User: The target is a pentatricopeptide repeat-containing protein from Pentapetalae.

Target sequence: MYESLIRCCEESELLAEASHIFTEMRFCGVEPSECVLKCMISVYCKMGFPETAHCLINQAESKGFLLNNHVVYVDVIAAYGKVKLWQKAESVVRNVRQRSNVDRKIWNALIQAYAASGCYE

Starting nanobody binder, numbered sequentially along the chain: QVQLVESGGGLVQAGGSLRLSCAASGRSIRDFTIGWFRQAPGKEREIVGAIDNGLDLIYYADSVRGRVTISRDYAQNTVYLQMNSLKPEDTAVYYCAAEEAGLVPRVGRQELIDYWGQGTQVTVSS

Computed backbone of the complex, before any changes:
């Protein structure tokens, strides 16, 4: 089953293998669960690909998934900070703010993304 | 809403290479999953590979894995299929197809795909 293989790979830090299995899953027409989506967002953030993770969030939200899950936004914001793309971290927060109150953990992640990016202004 | 035009087909000898292009107009390829398909004479149309331009993930069918590469150029709004080590079995009409980017690509269920190019013939001689 794709889901258990993906979770096993994530837990074992086999990030590229998790990505491969997820790609096979999608192109074989197998619909990812919300659990798989959260897992893969974390995987792509750990791999240093926050833009891929961000796109996956957007695709999931368009289908009604992840609407109340602040953890995925914290992960993406932190990953943007690590690659010094603080403006994109801001856009994530701005987008969440348009739909709901922004959780304190999300604000804290943004502050840390500024620090990681070397943003002193 | 999106129009697709394939090009780059032709006659090539076995062992040779070809690069096919899928030029899109009307909308940016950034919004789509683009698939490459082929149909050999007397056979059903089959997937060759696909690229999800949103996630930057690429799939290759087992029959061509290792011999083809999918790439894109956003400025030209074009997706490419580079085919190497061509065999006579690769002789087919090659099509590109587009679907809106989403969690479950329809490339595995071709009948659900709305946007198709006209096709380009690839012929590989012995």
């Amino acid at each position: 089953m794709y889901e258990s293989l993906i979770r096993c790979c994530e837990e074992s830090e086999l990030l590229a293998e998790a990505s491969h299995i997820f790609t096979e899953m999608r192109f074989c027409g197998v619909e990812p669960s919300e659990c798989v989506l959260k897992c893969m967002i974390s995987v792509y953030c750990k791999m240093g690909f926050p833009e891929t993770a961000h796109c996956l969030i957007n695709q999931a939200e368009s289908k009604g998934f992840l609407l109340n899950n602040h953890v995925v936004y914290v992960d993406v914001i932190a990953a943007y900070g690590k690659v010094k793309l603080w403006q994109k971290a801001e856009s994530v927060v701005r987008n969440v703010r348009q739909r709901s109150n922004v959780d304190r953990k999300i604000w804290n992640a943004l502050i840390q993304a500024y620090a990681a990016s070397g943003c002193y202004e | 809403q999106v129009q697709l035009v394939e090009s780059g087909g032709g006659l090539v000898q076995a062992g040779g290479s070809l690069r096919l292009s899928c030029a899109a107009s009307g909308r940016s390829i950034r919004d789509f999953t683009i698939g490459w398909f082929r149909q050999a004479p007397g056979k059903e149309r089959e997937i060759v590979g696909a690229i999800d331009n949103g996630l930057d993930l690429i799939y290759y069918a087992d029959s061509v894995r290792g011999r083809v590469t999918i790439s894109r150029d956003y400025a030209q709004n074009t997706v490419y299929l580079q085919m190497n080590s061509l065999k006579p079995e690769d002789t087919a009409v090659y099509y590109c197809a587009a679907e809106e980017a989403g969690l479950v690509p329809r490339v595995g269920r071709q009948e659900l795909i709305d946007y198709w190019g006209q096709g380009t013939q690839v012929t590989v001689s012995s």

Advisor: Every structure and binding outcome here is predicted by computation, not measured.

User: Binder P105, in CDR3, rests against target R26 and F27. True or false: P105→H weakens binding.

Advisor: True, predicted binding is far weaker, and no reliable pose emerges. Proline's compact ring probably both fits this surface and shapes the loop in a way histidine cannot.

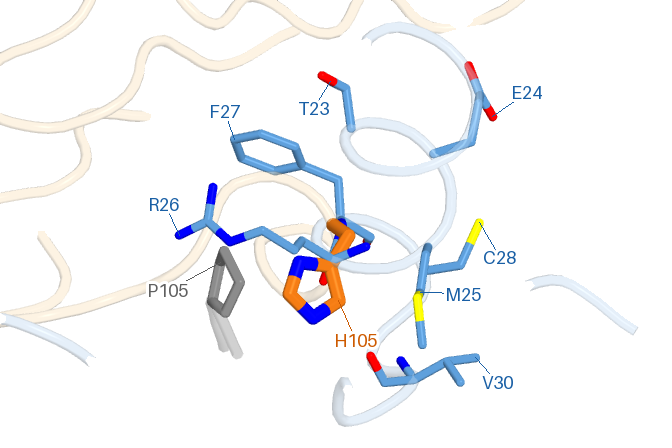
P105→H overlaid on the parent's pose near target R26 and F27, with the old side chain gray, the new one orange and target residues blue. Each close-up shows one of several predicted models, with close polar atoms joined by dashes; the text counts only contacts that most of the models share.

User: Binder D52, in CDR2, forms a salt bridge with target R26, while G108 in CDR3 grazes target F27. Does a candidate with D52→P and G108→Q hold on more tightly?

Advisor: Seemingly not; its modelled grip loosens greatly, and its placement is uncertain. Proline removes the charge pairing and restricts the backbone, but either substitution could contribute.

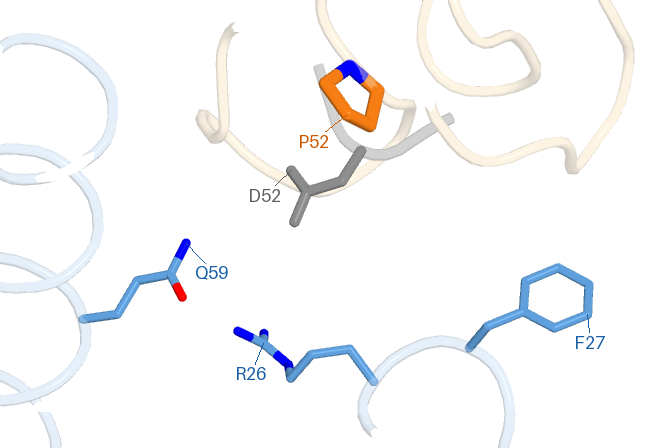
D52→P with target R26, F27 and Q59.

User: In CDR2, binder L55 lies against target C55, L56 and Q59, and binder Y59 against target E24 and F27. Do L55→Q and Y59→N make a weaker binder?

Advisor: Yes, a much weaker one in the prediction, with no dependable pose. Both trade hydrophobic surface for a polar amide, though their effects cannot be separated here.

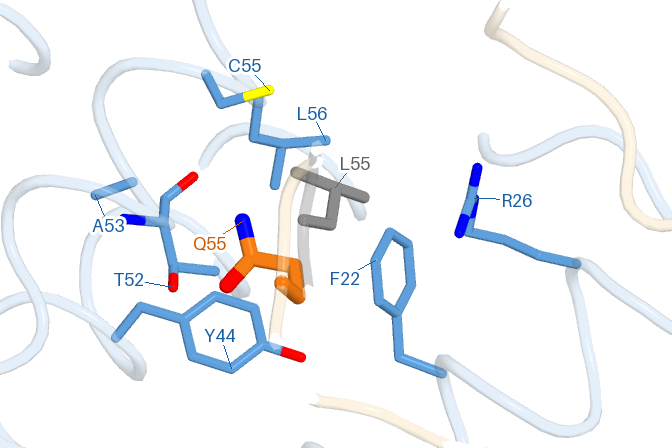
L55→Q overlaid on the parent's pose near target C55 and L56.

User: Binder L103, in CDR3, makes a backbone hydrogen bond to target R26 and nestles among target L37, Q59, A60, K63 and F65. Does L103→S reduce affinity?

Advisor: Yes, predicted affinity decreases, and the pose becomes uncertain. Serine can still make backbone bonds, so the likelier loss is leucine's filling of this largely hydrophobic pocket.

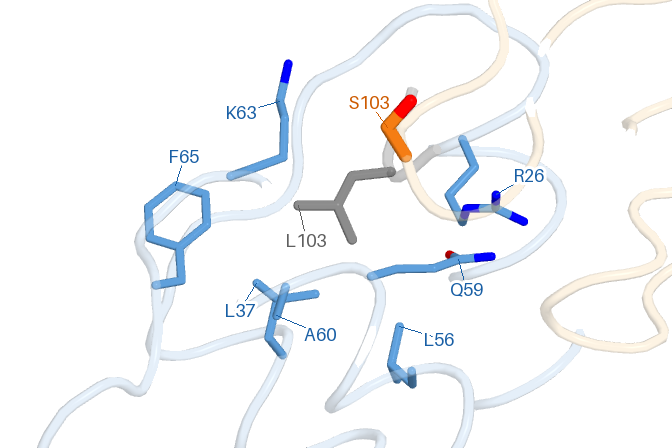
L103→S overlaid on the parent's pose among target L37, K63 and F65.

User: Binder G108 only brushes target F27. True or false: G108→E weakens binding.

Advisor: False; predicted binding barely shifts. The glutamate just skims target C28 and G29, apparently finding no partner for its charge. The starting design remains the parent.

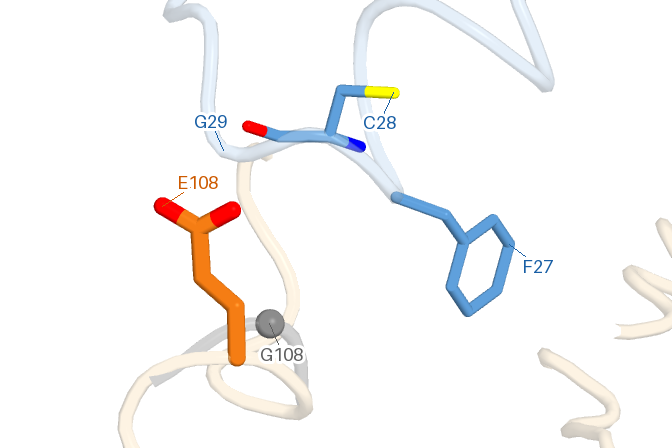
G108→E with target F27, C28 and G29.

User: Binder L55 sits against target C55, L56 and Q59. Does the L55→N candidate hold on more tightly?

Advisor: Seemingly not; its computed grip is far looser, with no trustworthy pose. Asparagine is close to leucine in size but polar, which suggests this patch needs hydrophobic contact.

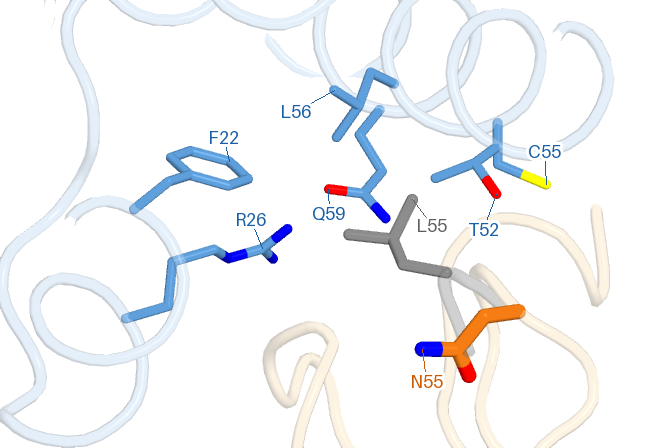
L55→N with target C55, L56 and Q59.

User: Binder S28, in CDR1, has no lasting target contact, and G108 grazes target F27. Do S28→T and G108→S make a weaker binder?

Advisor: No, a stronger one is predicted. Binder T28 still makes no steady contact, S108 settles against target C28, and binder L103 loses its contact with target Q59. The small serine may fit this edge well, but neither substitution can take sole credit. This candidate becomes the parent, carrying both forward.

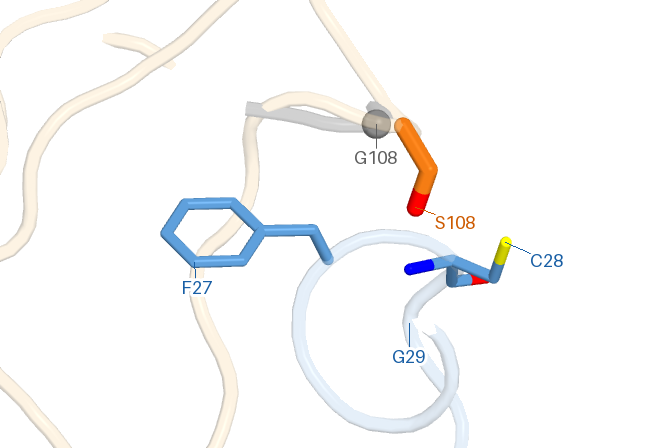
G108→S with target F27, C28 and G29.

User: Binder Y59 lies against target E24 and F27, and S108 against target C28. Do Y59→F and S108→T reduce affinity?

Advisor: Yes, computed affinity decreases. Binder F59 keeps the same neighbours, while T108 leaves target C28 and only brushes F27. The missing tyrosine hydroxyl, threonine's extra methyl, or both could be responsible.

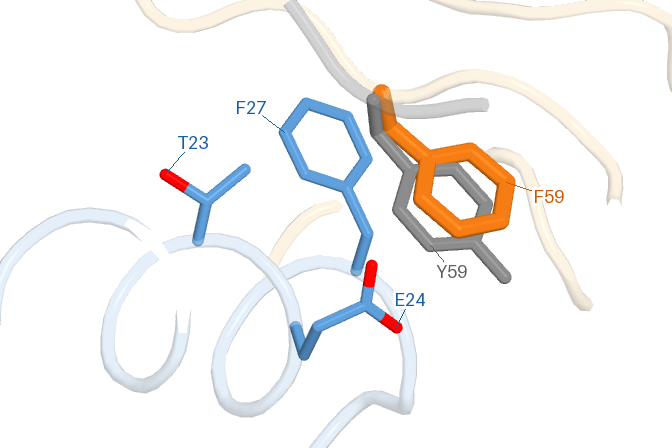
Y59→F with target T23, E24 and F27.

User: In this parent, binder L55 touches target R26, C55, L56 and Q59. True or false: L55→W weakens binding.

Advisor: True, the predicted loss is large, and no convincing pose remains. Tryptophan is hydrophobic but probably too bulky. Together with the asparagine result, this suggests that the site selects for both size and nonpolar character.

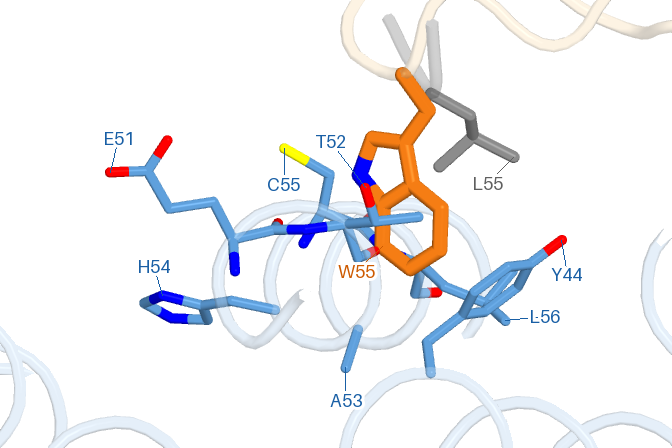
L55→W overlaid on the parent's pose near target Y44, C55 and L56.

User: Binder A50, in CDR2, touches target F27. Does the A50→P candidate hold on more tightly?

Advisor: Seemingly not; the modelled grip weakens sharply, leaving the pose unresolved. Proline lacks a backbone NH and may distort the strand that holds this small side chain against the target's ring.

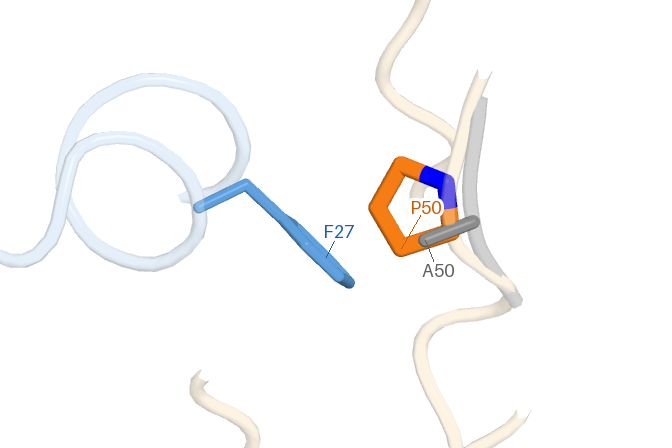
A50→P overlaid on the parent's pose beside target F27.

User: Binder P105 leans on target R26 and F27. Does P105→I make a weaker binder?

Advisor: Yes, far weaker by prediction, with no settled pose. Since hydrophobic isoleucine fares poorly just as histidine does, proline's shape or backbone constraint is probably what matters.

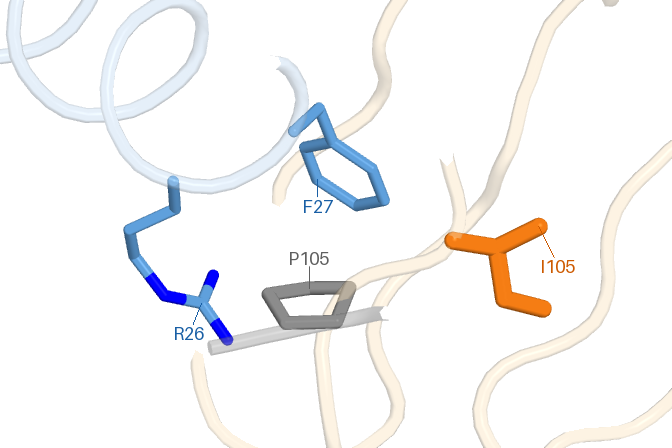
P105→I overlaid on the parent's pose beside target R26 and F27.

User: In CDR2, binder G54 skims target C55 and Q59, and L57 rests on target F22. Do G54→E and L57→F reduce affinity?

Advisor: Yes, expected affinity falls steeply, and the binder has no reliable placement. The added charge may be unwelcome, or the larger ring may crowd the target's helices; the pair leaves this open.

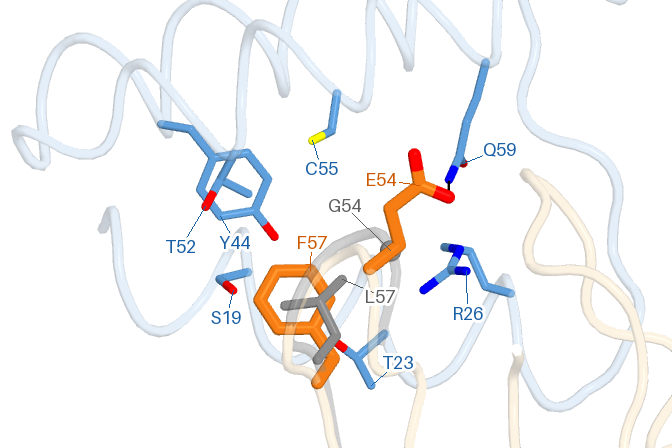
G54→E and L57→F with target T23, Y44, C55 and Q59.

User: Binder D52 pairs its charge with target R26. True or false: D52→A weakens binding.

Advisor: True, predicted binding is much weaker, without a dependable pose. Alanine removes the carboxylate without proline's backbone restriction, so this is more direct evidence that the salt bridge matters.

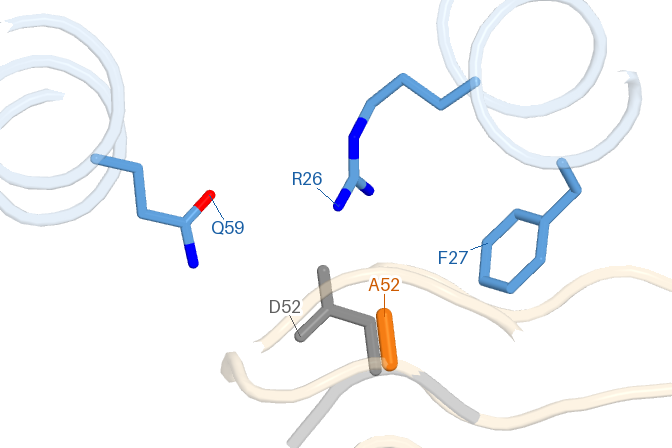
D52→A overlaid on the parent's pose near target R26, F27 and Q59.

User: Binder L55 contacts target R26, C55, L56 and Q59, and binder Y59 contacts target E24 and F27. Does a candidate with L55→N and Y59→K hold on more tightly?

Advisor: Seemingly not; its predicted grip is far looser and its pose uncertain. Lysine could in principle pair with target E24, but there is no sign of rescue. L55→N alone is very damaging in the starting design, so this says little about lysine itself.

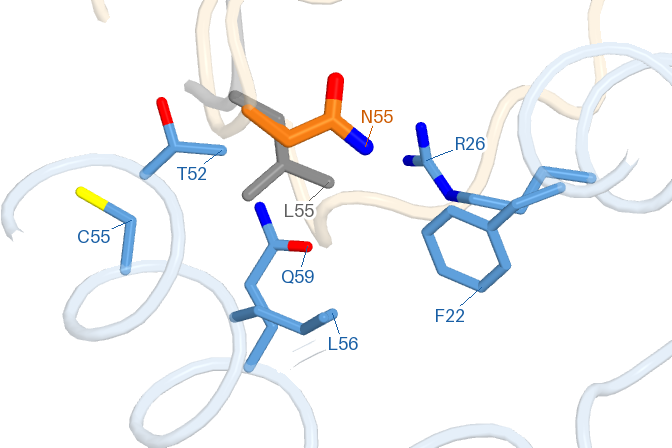
L55→N overlaid on the parent's pose near target R26, C55, L56 and Q59.

User: Binder S108 sits against target C28. Does S108→N make a weaker binder?

Advisor: Yes, it is predicted to be weaker. Yet N108 hydrogen-bonds to the backbone of target C28, and binder L103 regains contact with target Q59. These contacts do not explain the decline, a reminder that a new hydrogen bond need not be a net gain.

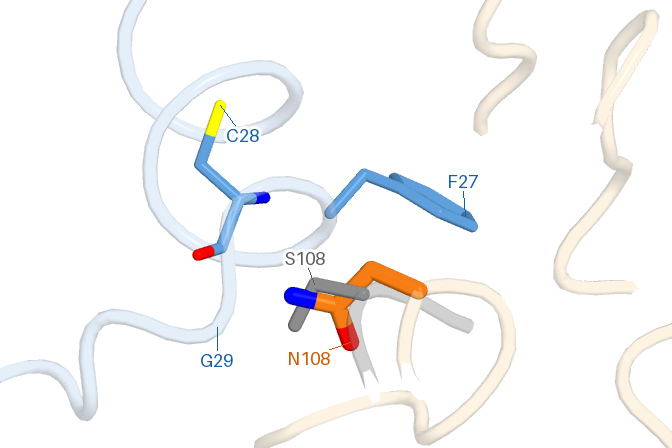
S108→N with target F27, C28 and G29.

User: Binder L103 hydrogen-bonds through its backbone to target R26 and presses against target L37, K63 and F65. Does L103→P reduce affinity?

Advisor: Yes, modelled affinity drops greatly, and no credible pose appears. Like serine, proline probably underfills the pocket, and it may also bend the backbone away from its bond to target R26.

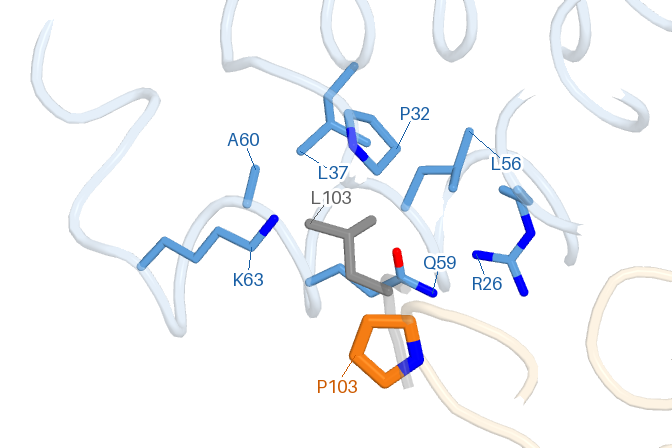
L103→P with target R26, P32, L37 and K63.

User: Binder N53, in CDR2, makes no consistent target contact. True or false: N53→L weakens binding.

Advisor: False, predicted binding strengthens. The leucine makes no steady contact either, but binder D52 gains a hydrogen bond to target Q59, and binder L103 now reaches target P32. The effect is probably indirect, perhaps through a shift in CDR2. This candidate becomes the parent.

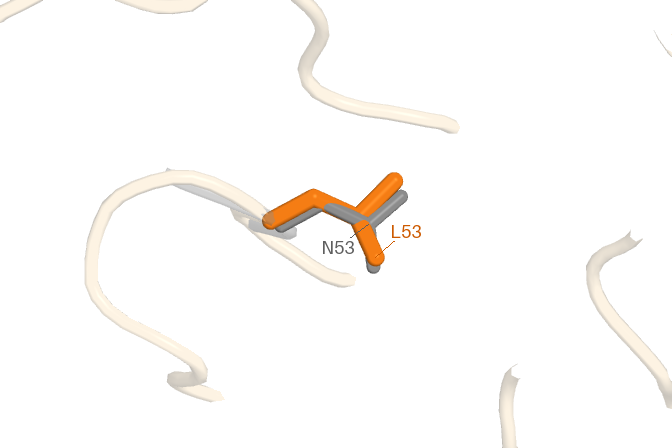
N53→L, with no target residue close enough to be drawn.

User: Binder G54 lightly touches target C55. Does the G54→Q candidate hold on more tightly?

Advisor: Seemingly yes; its modelled grip tightens. Binder Q54 hydrogen-bonds to target Q59, so the gain plausibly comes from a neutral amide reaching a polar partner where glycine has no side chain to offer. This substitution is kept too.

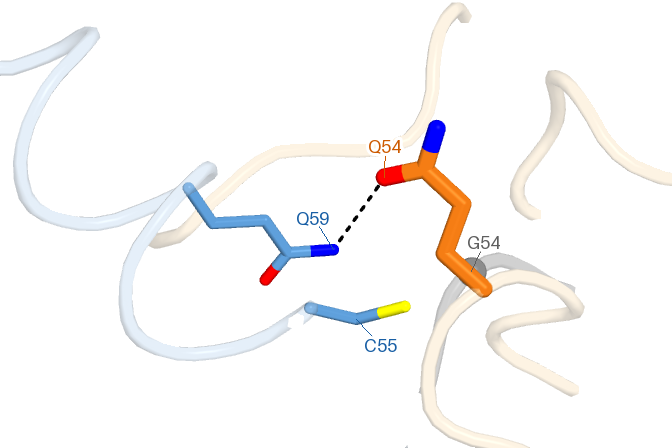
G54→Q with target C55 and Q59.

User: Which design is best overall?

Advisor: The one combining S28→T, N53→L, G54→Q and G108→S. It is predicted to bind far better than the starting design, with a confidently modelled interface.

Its sequence: QVQLVESGGGLVQAGGSLRLSCAASGRTIRDFTIGWFRQAPGKEREIVGAIDLQLDLIYYADSVRGRVTISRDYAQNTVYLQMNSLKPEDTAVYYCAAEEAGLVPRVSRQELIDYWGQGTQVTVSS

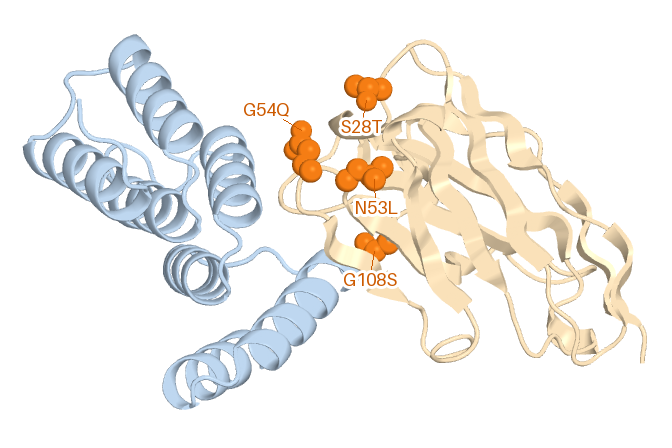
The whole final complex, with the target pale blue, the binder pale orange and side chains that differ from the start as orange spheres.

User: What does this target want from a binder?

Advisor: The predictions favor a binder built around target R26 and F27. R26 takes a salt bridge from an acidic side chain at binder D52, plus backbone hydrogen bonds from binder G102 and L103. F27 is surrounded by binder T33, A50, Y59, P105 and V107, with alanine preferred over proline at 50 and proline preferred at 105.

They also favor leucine-sized hydrophobic side chains at binder 55, against target T52, C55, L56 and Q59, and at binder 103, among target P32, L37, Q59, K63 and F65. Target Q59 offers hydrogen bonds to binder D52 and a glutamine at 54. Leucine at binder 53 seems to help indirectly. Serine is preferred over asparagine at binder 108, although it is not among the final design's main contacts.

Binder L57 against target Y44, V104 against target G29 and E31, and the framework R65 salt bridge to target E24 complete the modelled interface. Their individual importance is untested, as is that of binder Y59.

In the binder, the predictions argue against removing the charge at 52, putting polar or very bulky residues at 55, shrinking 103, replacing P105, or introducing proline at 50 or 103.